The surface we are looking at belongs to a PqqD family protein from unclassified Candidatus Rokubacteria. It spans a set of β-strands, where hydrophobic side chains lie among charged ones, and continues onto the neighbouring helices and loops. A 68-residue minibinder covered it with an N-terminal loop, a short strand and two of its helices. All the structures and binding outcomes you will meet here came from computation, not measurement.

Here is the target: MILSKSPATAWRVIEGEAVILSLDTKVFRGLNAVGSRVWELIDGRRSVDEIVTEIVGEFEVAPEVATRDVGTFVAELLEKRLVTAAPP

And here is the starting binder: MKKKYKGIKSFEDKETLEEFIEENYDIFGKSYERLLKKYGEFTKEAFAEFFQENFDAIIRLVLKLVRQ

Modelled complex:
Amino acid sequence: MILSKSPATAWRVIEGEAVILSLDTKVFRGLNAVGSRVWELIDGRRSVDEIVTEIVGEFEVAPEVATRDVGTFVAELLEKRLVTAAPP
Amino acid sequence: MKKKYKGIKSFEDKETLEEFIEENYDIFGKSYERLLKKYGEFTKEAFAEFFQENFDAIIRLVLKLVRQ
């Protein structure tokens, strides 16, 4: 499954930290550096596993921890319709 | 050199953008009232324009919560 940002979001990243607004629910969310990097990697070209690989390469984190954290975070983004998934 | 990993943290507040504006009306009140007048109600388009217009202030206030 390849992940893309929902067109129903407005967002910006400043100094490695993102704020996301859902245009449908009018709720906003702020992300720390790692969460913001995950958000940046959700660009219509990568699966969850590919995003985990990038995070493990960029941060001092065990792959098992990154898999859990990224997986949980992406599941929340999908549930809240901030991200969409499509077949490769 | 890999960066320090501080986990994935988000500010996921149940507060709507409207509630956020109300609490910070000294910063956002003029922009909010202008957009409400422009669109007749606070539509998706008004929220999107509000976000773009007030981006820096919103970012700074929201990021204080994330940086605990």
């Amino acid at each position: 499954m390849i992940l893309s940002k929902s067109p129903a979001t407005a967002w910006r990243v400043i100094e490695g930290e993102a704020v996301i607004l859902s245009l449908d629910t009018k709720v906003f969310r702020g992300l720390n550096a790692v969460g913001s990097r995950v958000w940046e990697l959700i660009d219509g070209r990568r699966s969850v596993d590919e995003i985990v690989t990038e995070i493990v390469g960029e941060f001092e984190v065990a792959p098992e921890v990154a898999t859990r954290d990224v997986g949980t975070f992406v599941a929340e983004l999908l549930e809240k319709r901030l991200v969409t998934a499509a077949p490769p | 050199m890999k960066k320090k990993y501080k986990g994935i943290k988000s500010f996921e507040d149940k507060e709507t953008l409207e509630e956020f504006i109300e609490e910070n009306y000294d910063i956002f009140g003029k922009s909010y009232e202008r957009l409400l007048k422009k669109y007749g109600e606070f539509t998706k388009e008004a929220f999107a324009e509000f976000f773009q217009e007030n981006f820096d202030a919103i970012i700074r206030l929201v990021l204080k919560l994330v940086r605990q």

Each design was compared with the parent sequence, meaning the best one up to that point.

## Design 1: K6M

We begin with K6M, which left predicted affinity about where it was. In the binder's N-terminal loop, lysine and methionine alike only grazed target N32 and V34, so the more hydrophobic side chain probably had little to bury. The starting binder remained the parent sequence.

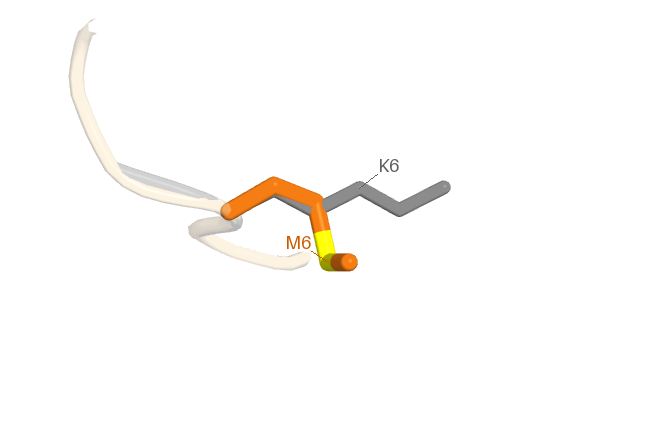
K6M, with the old side chain gray and the new one orange; target residues, blue in close-ups, are too distant to appear here. Dashes in these pictures mark polar contacts in a single prediction; the discussion ignores those that don't recur across predictions.

## Design 2: K3R and I58T

Together, K3R and I58T ranked about level with the parent sequence and were set aside. The loop arginine preserved lysine's backbone hydrogen bonds to target E58 and E60. It added a salt bridge to E58 but approached the target's positive R37, perhaps cancelling the benefit. In helix 3, neither residue at position 58 made steady target contact.

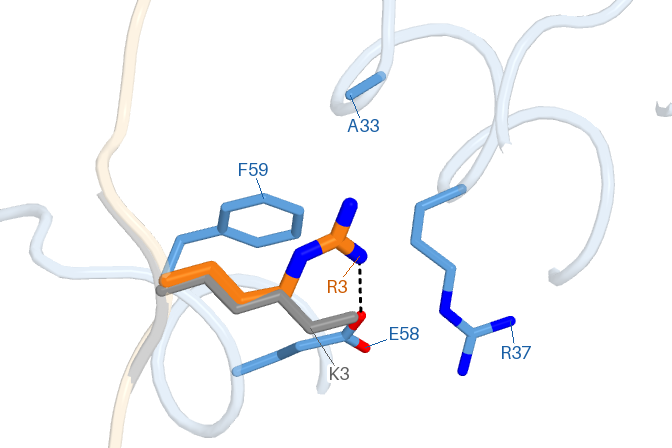
K3R beside target A33, R37, E58 and F59.

## Design 3: Y5V

Y5V was predicted to diminish binding, so tyrosine stayed. From the binder's loop, its ring had rested against target V34, F59 and V61, with a hydrogen bond to D69. The valine design could not be placed reliably, but such a short side chain presumably lacked the reach, and it had no hydroxyl to offer.

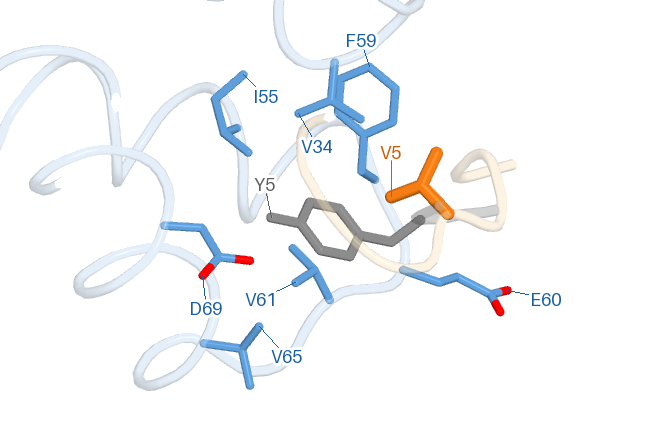
Y5V among target residues including V34, F59, V61 and D69.

## Design 4: F11K

With F11K, predicted affinity increased, giving a new parent sequence. Both residues joined the binder's strand to target G30 through the backbone, so that contact did not explain the gain. Nearby, binder S10 picked up contacts with target R29 and F73, and binder D13 with target F28, while binder E12 lost its packing against R29. The strand may have settled differently.

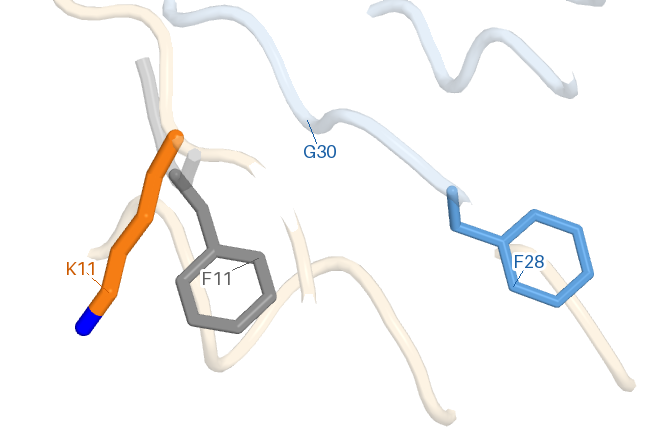
F11K next to target F28 and G30.

## Design 5: I8L

I8L made no appreciable difference to the ranking and was not kept. Isoleucine in this binder loop nestled against target V34, D69, V70 and F73. Leucine reached the same residues plus G35, suggesting that the patch accepted either hydrophobic shape.

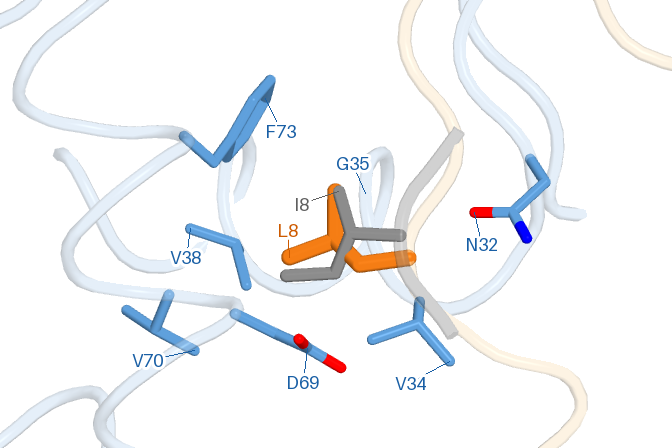
I8L with target residues including V34, G35, D69, V70 and F73.

## Design 6: I8N and F20A

The pair I8N and F20A ranked far worse and was dropped. No trustworthy model of the complex emerged, so we must reason from the old contacts. Asparagine put a polar group where isoleucine had met target V34, V70 and F73, while alanine removed the helix 1 ring that had leaned on target F28. Either mutation, or both, could have been responsible.

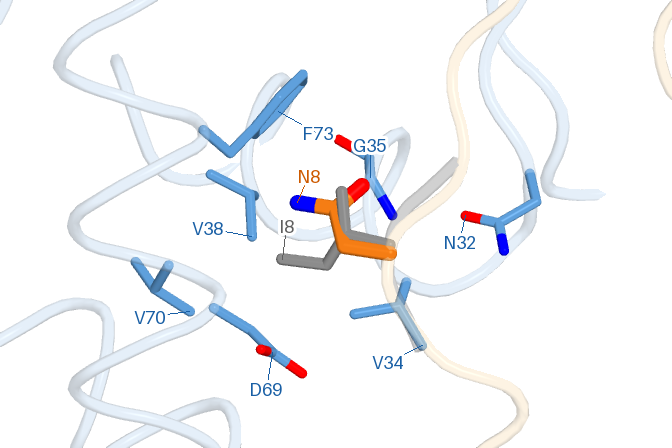
I8N with target residues including V34, D69, V70 and F73.

## Design 7: S10M

Predicted affinity held steady with S10M, and serine stayed in the binder's strand. Methionine traded serine's hydrogen bond to target R29 for broader packing against R29, L31, F73, E76, L77 and K80. Meanwhile, other binder residues lost contacts with target K26, V27 and F28, which may have offset the gain.

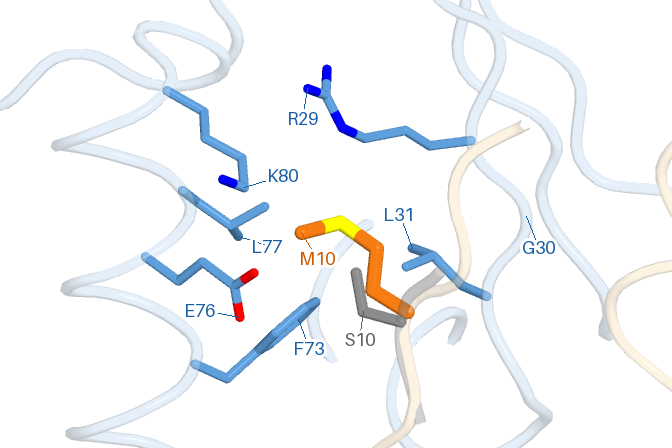
S10M facing target residues including R29, L31, F73, E76, L77 and K80.

## Design 8: D13V

D13V was predicted to boost binding and joined F11K in the parent sequence. Just past the binder's strand, both residues lay against target F28 and shared a backbone hydrogen bond with it. The likely difference was chemical, since an aromatic face suits a hydrophobic valine better than a carboxylate, which is costly to strip of water.

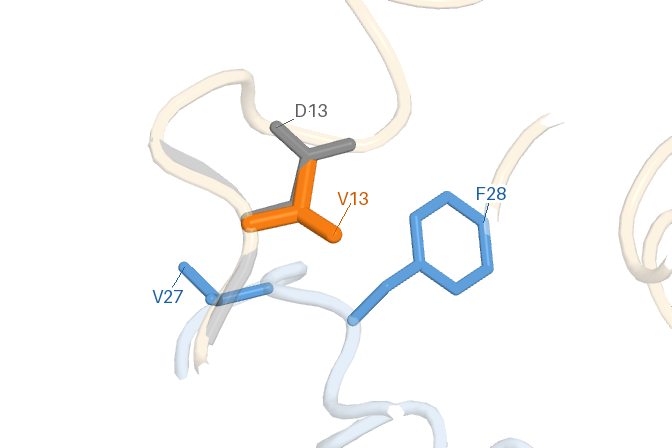
D13V alongside target V27 and F28.

## Design 9: F55A

Next came F55A, which ranked better and was carried forward. The phenylalanine in binder helix 3 had pressed against target R12 and I14, whereas alanine scarcely reached R12. Lost contact alone does not explain an improvement, but the ring may have crowded the helix against the target's strands.

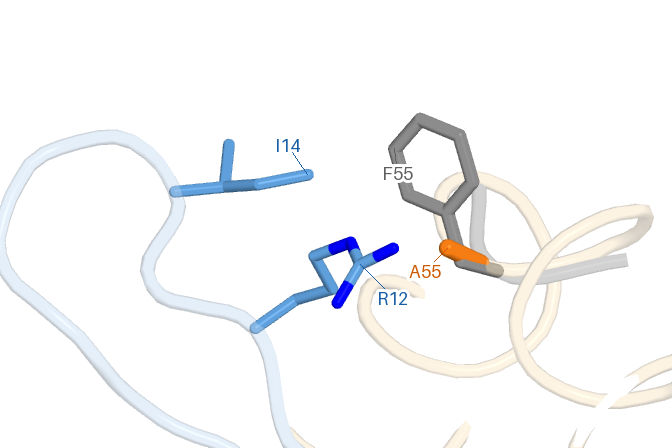
F55A opposite target R12 and I14.

## Design 10: I59A

Predicted affinity increased with I59A, which also entered the parent sequence. One turn further along helix 3, alanine touched target R12, I14 and V19, just as isoleucine had. But notice the neighbours: binder A55 now met target R12, binder D56 formed a salt bridge with it, and binder R60 reached target I14. The smaller side chain seemingly let the helix sit closer.

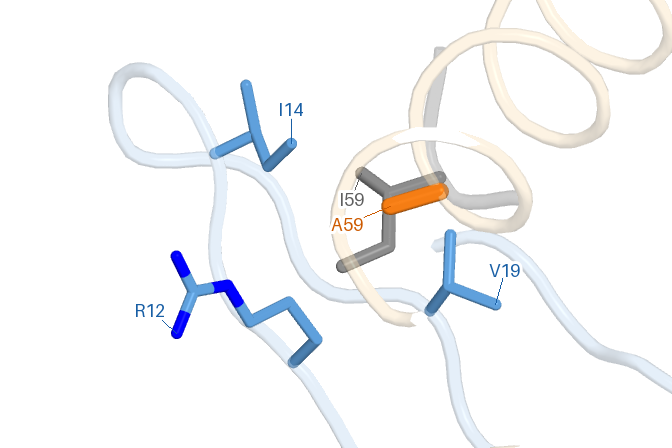
I59A against target R12, I14 and V19.

## Design 11: E18K

The charge reversal E18K ranked about the same and was not adopted. Glutamate in binder helix 1 had formed a salt bridge with target K26, while lysine found no lasting partner. That bridge apparently contributed little, as is common for ion pairs exposed to water.

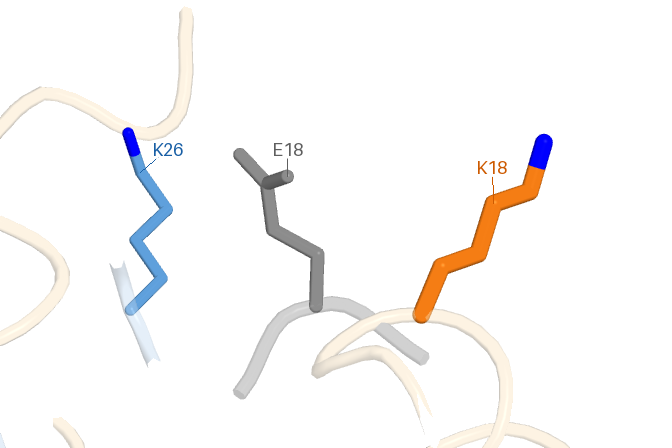
E18K near target K26.

## Design 12: A48S

A48S was predicted neither to boost nor to diminish binding, so alanine remained. Both small side chains sat against target L23 from binder helix 3, and the added hydroxyl gained no hydrogen bond to the target.

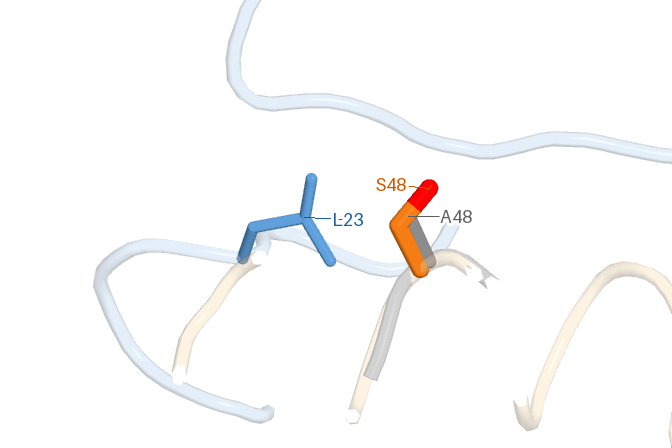
A48S beside target L23.

## Design 13: A59L and R67V

When A59L and R67V came together, predicted affinity decreased, and neither was kept. In helix 3, leucine touched target I14, A18 and V19 but lost alanine's contact with R12. Valine gave up arginine's salt bridge to target E17. Renewed crowding at position 59 would fit the I59A result, but its effect could not be separated from that of the lost bridge.

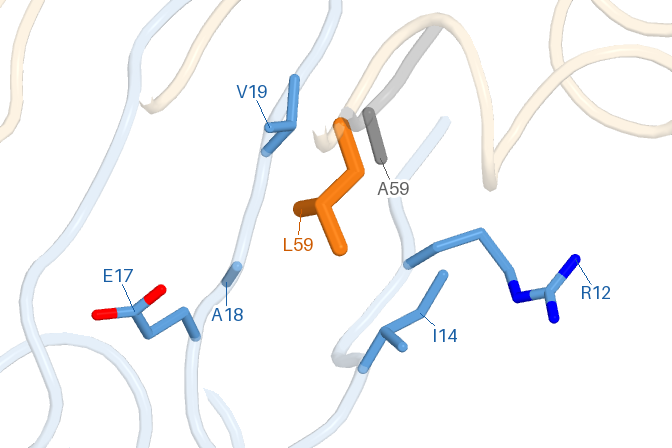
A59L with target R12, I14, E17, A18 and V19.

## Design 14: E18V

E18V left the ranking essentially unchanged, and the parent sequence stood. Like lysine before it, valine in helix 1 lost the salt bridge to target K26 and made no steady contact in its place. This strengthened the inference that the bridge was dispensable.

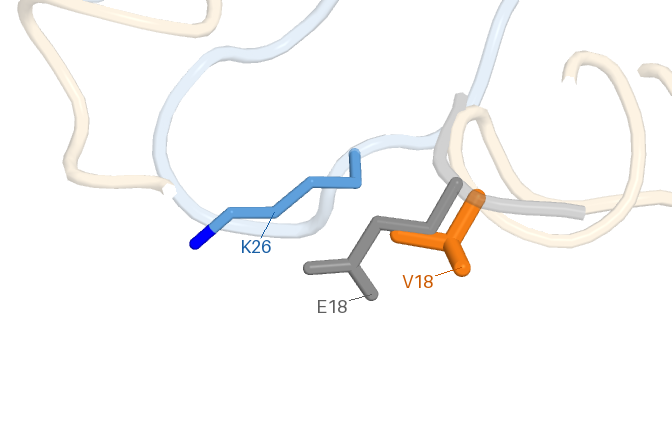
E18V near target K26.

## Design 15: A55G

With A55G, predicted affinity stayed about level, and alanine was retained. Glycine in helix 3 only brushed target R12, where alanine had packed, but binder Q52 gained a backbone hydrogen bond to that arginine. Being small seemed to matter more here than having a methyl group.

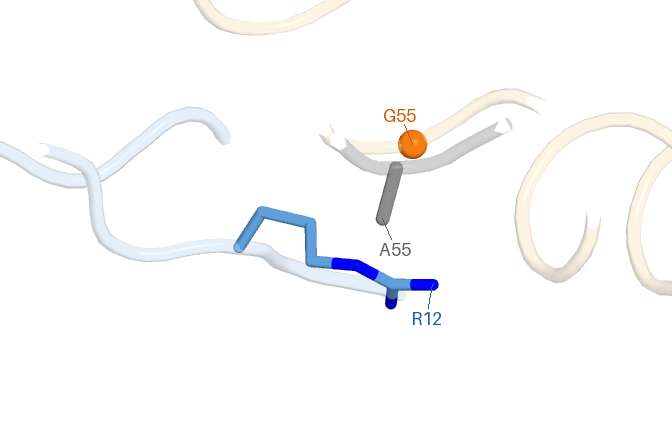
A55G opposite target R12.

## Design 16: T16D and F47M

The combination of T16D and F47M was predicted to boost binding, and both were kept. In the loop before binder helix 1, threonine had hardly reached target K26, whereas aspartate lay against it, possibly helped by their opposite charges. In helix 3, methionine maintained phenylalanine's contact with that same lysine. Neither mutation was tried alone, so the credit belongs to the pair.

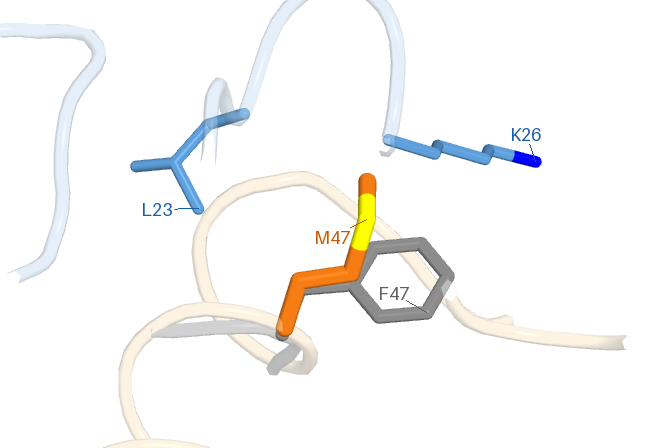
F47M beside target L23 and K26.

## The resulting binder

That last design was the best overall. Carrying F11K, D13V, T16D, F47M, F55A and I59A, it ranked far better than the starting binder, and its interface was predicted with confidence.

Here is its sequence: MKKKYKGIKSKEVKEDLEEFIEENYDIFGKSYERLLKKYGEFTKEAMAEFFQENADAIARLVLKLVRQ

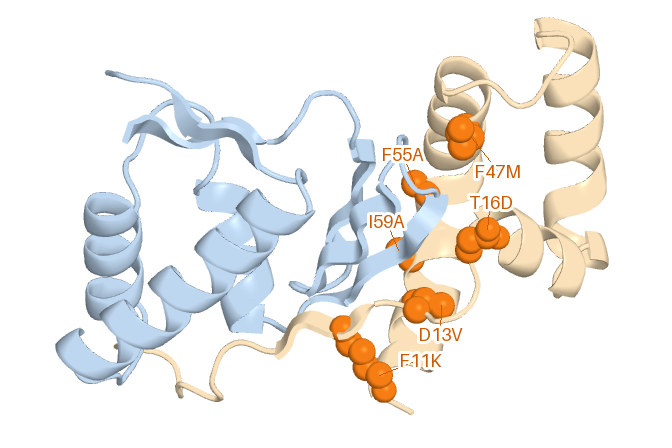
The whole final complex, with the target pale blue, the binder pale orange and the side chains that differ from the start as orange spheres.

So what does this target want from a binder? In the N-terminal loop, the predictions favor tyrosine at position 5, reaching target V34, F59, V61 and D69, and isoleucine or leucine at position 8, against target V34, V70 and F73. Along the strand, which paired with the target through its backbone, they favor lysine over phenylalanine at 11. Around target F28, they favor hydrophobic company: valine at binder position 13, and possibly phenylalanine at 20.

In helix 3, they favor small residues facing target R12, I14 and V19, namely alanine or glycine at 55 and alanine at 59. Beside target K26, they favor binder D16 and M47 as a pair, while position 18 tolerated quite different side chains.

The predictions argue against shortening binder Y5 to valine, placing aspartate at 13, or putting bulk at 55 and 59. Making position 8 polar, removing the ring at 20 and breaking binder R67's salt bridge to target E17 also look risky, although each was tried only alongside another mutation.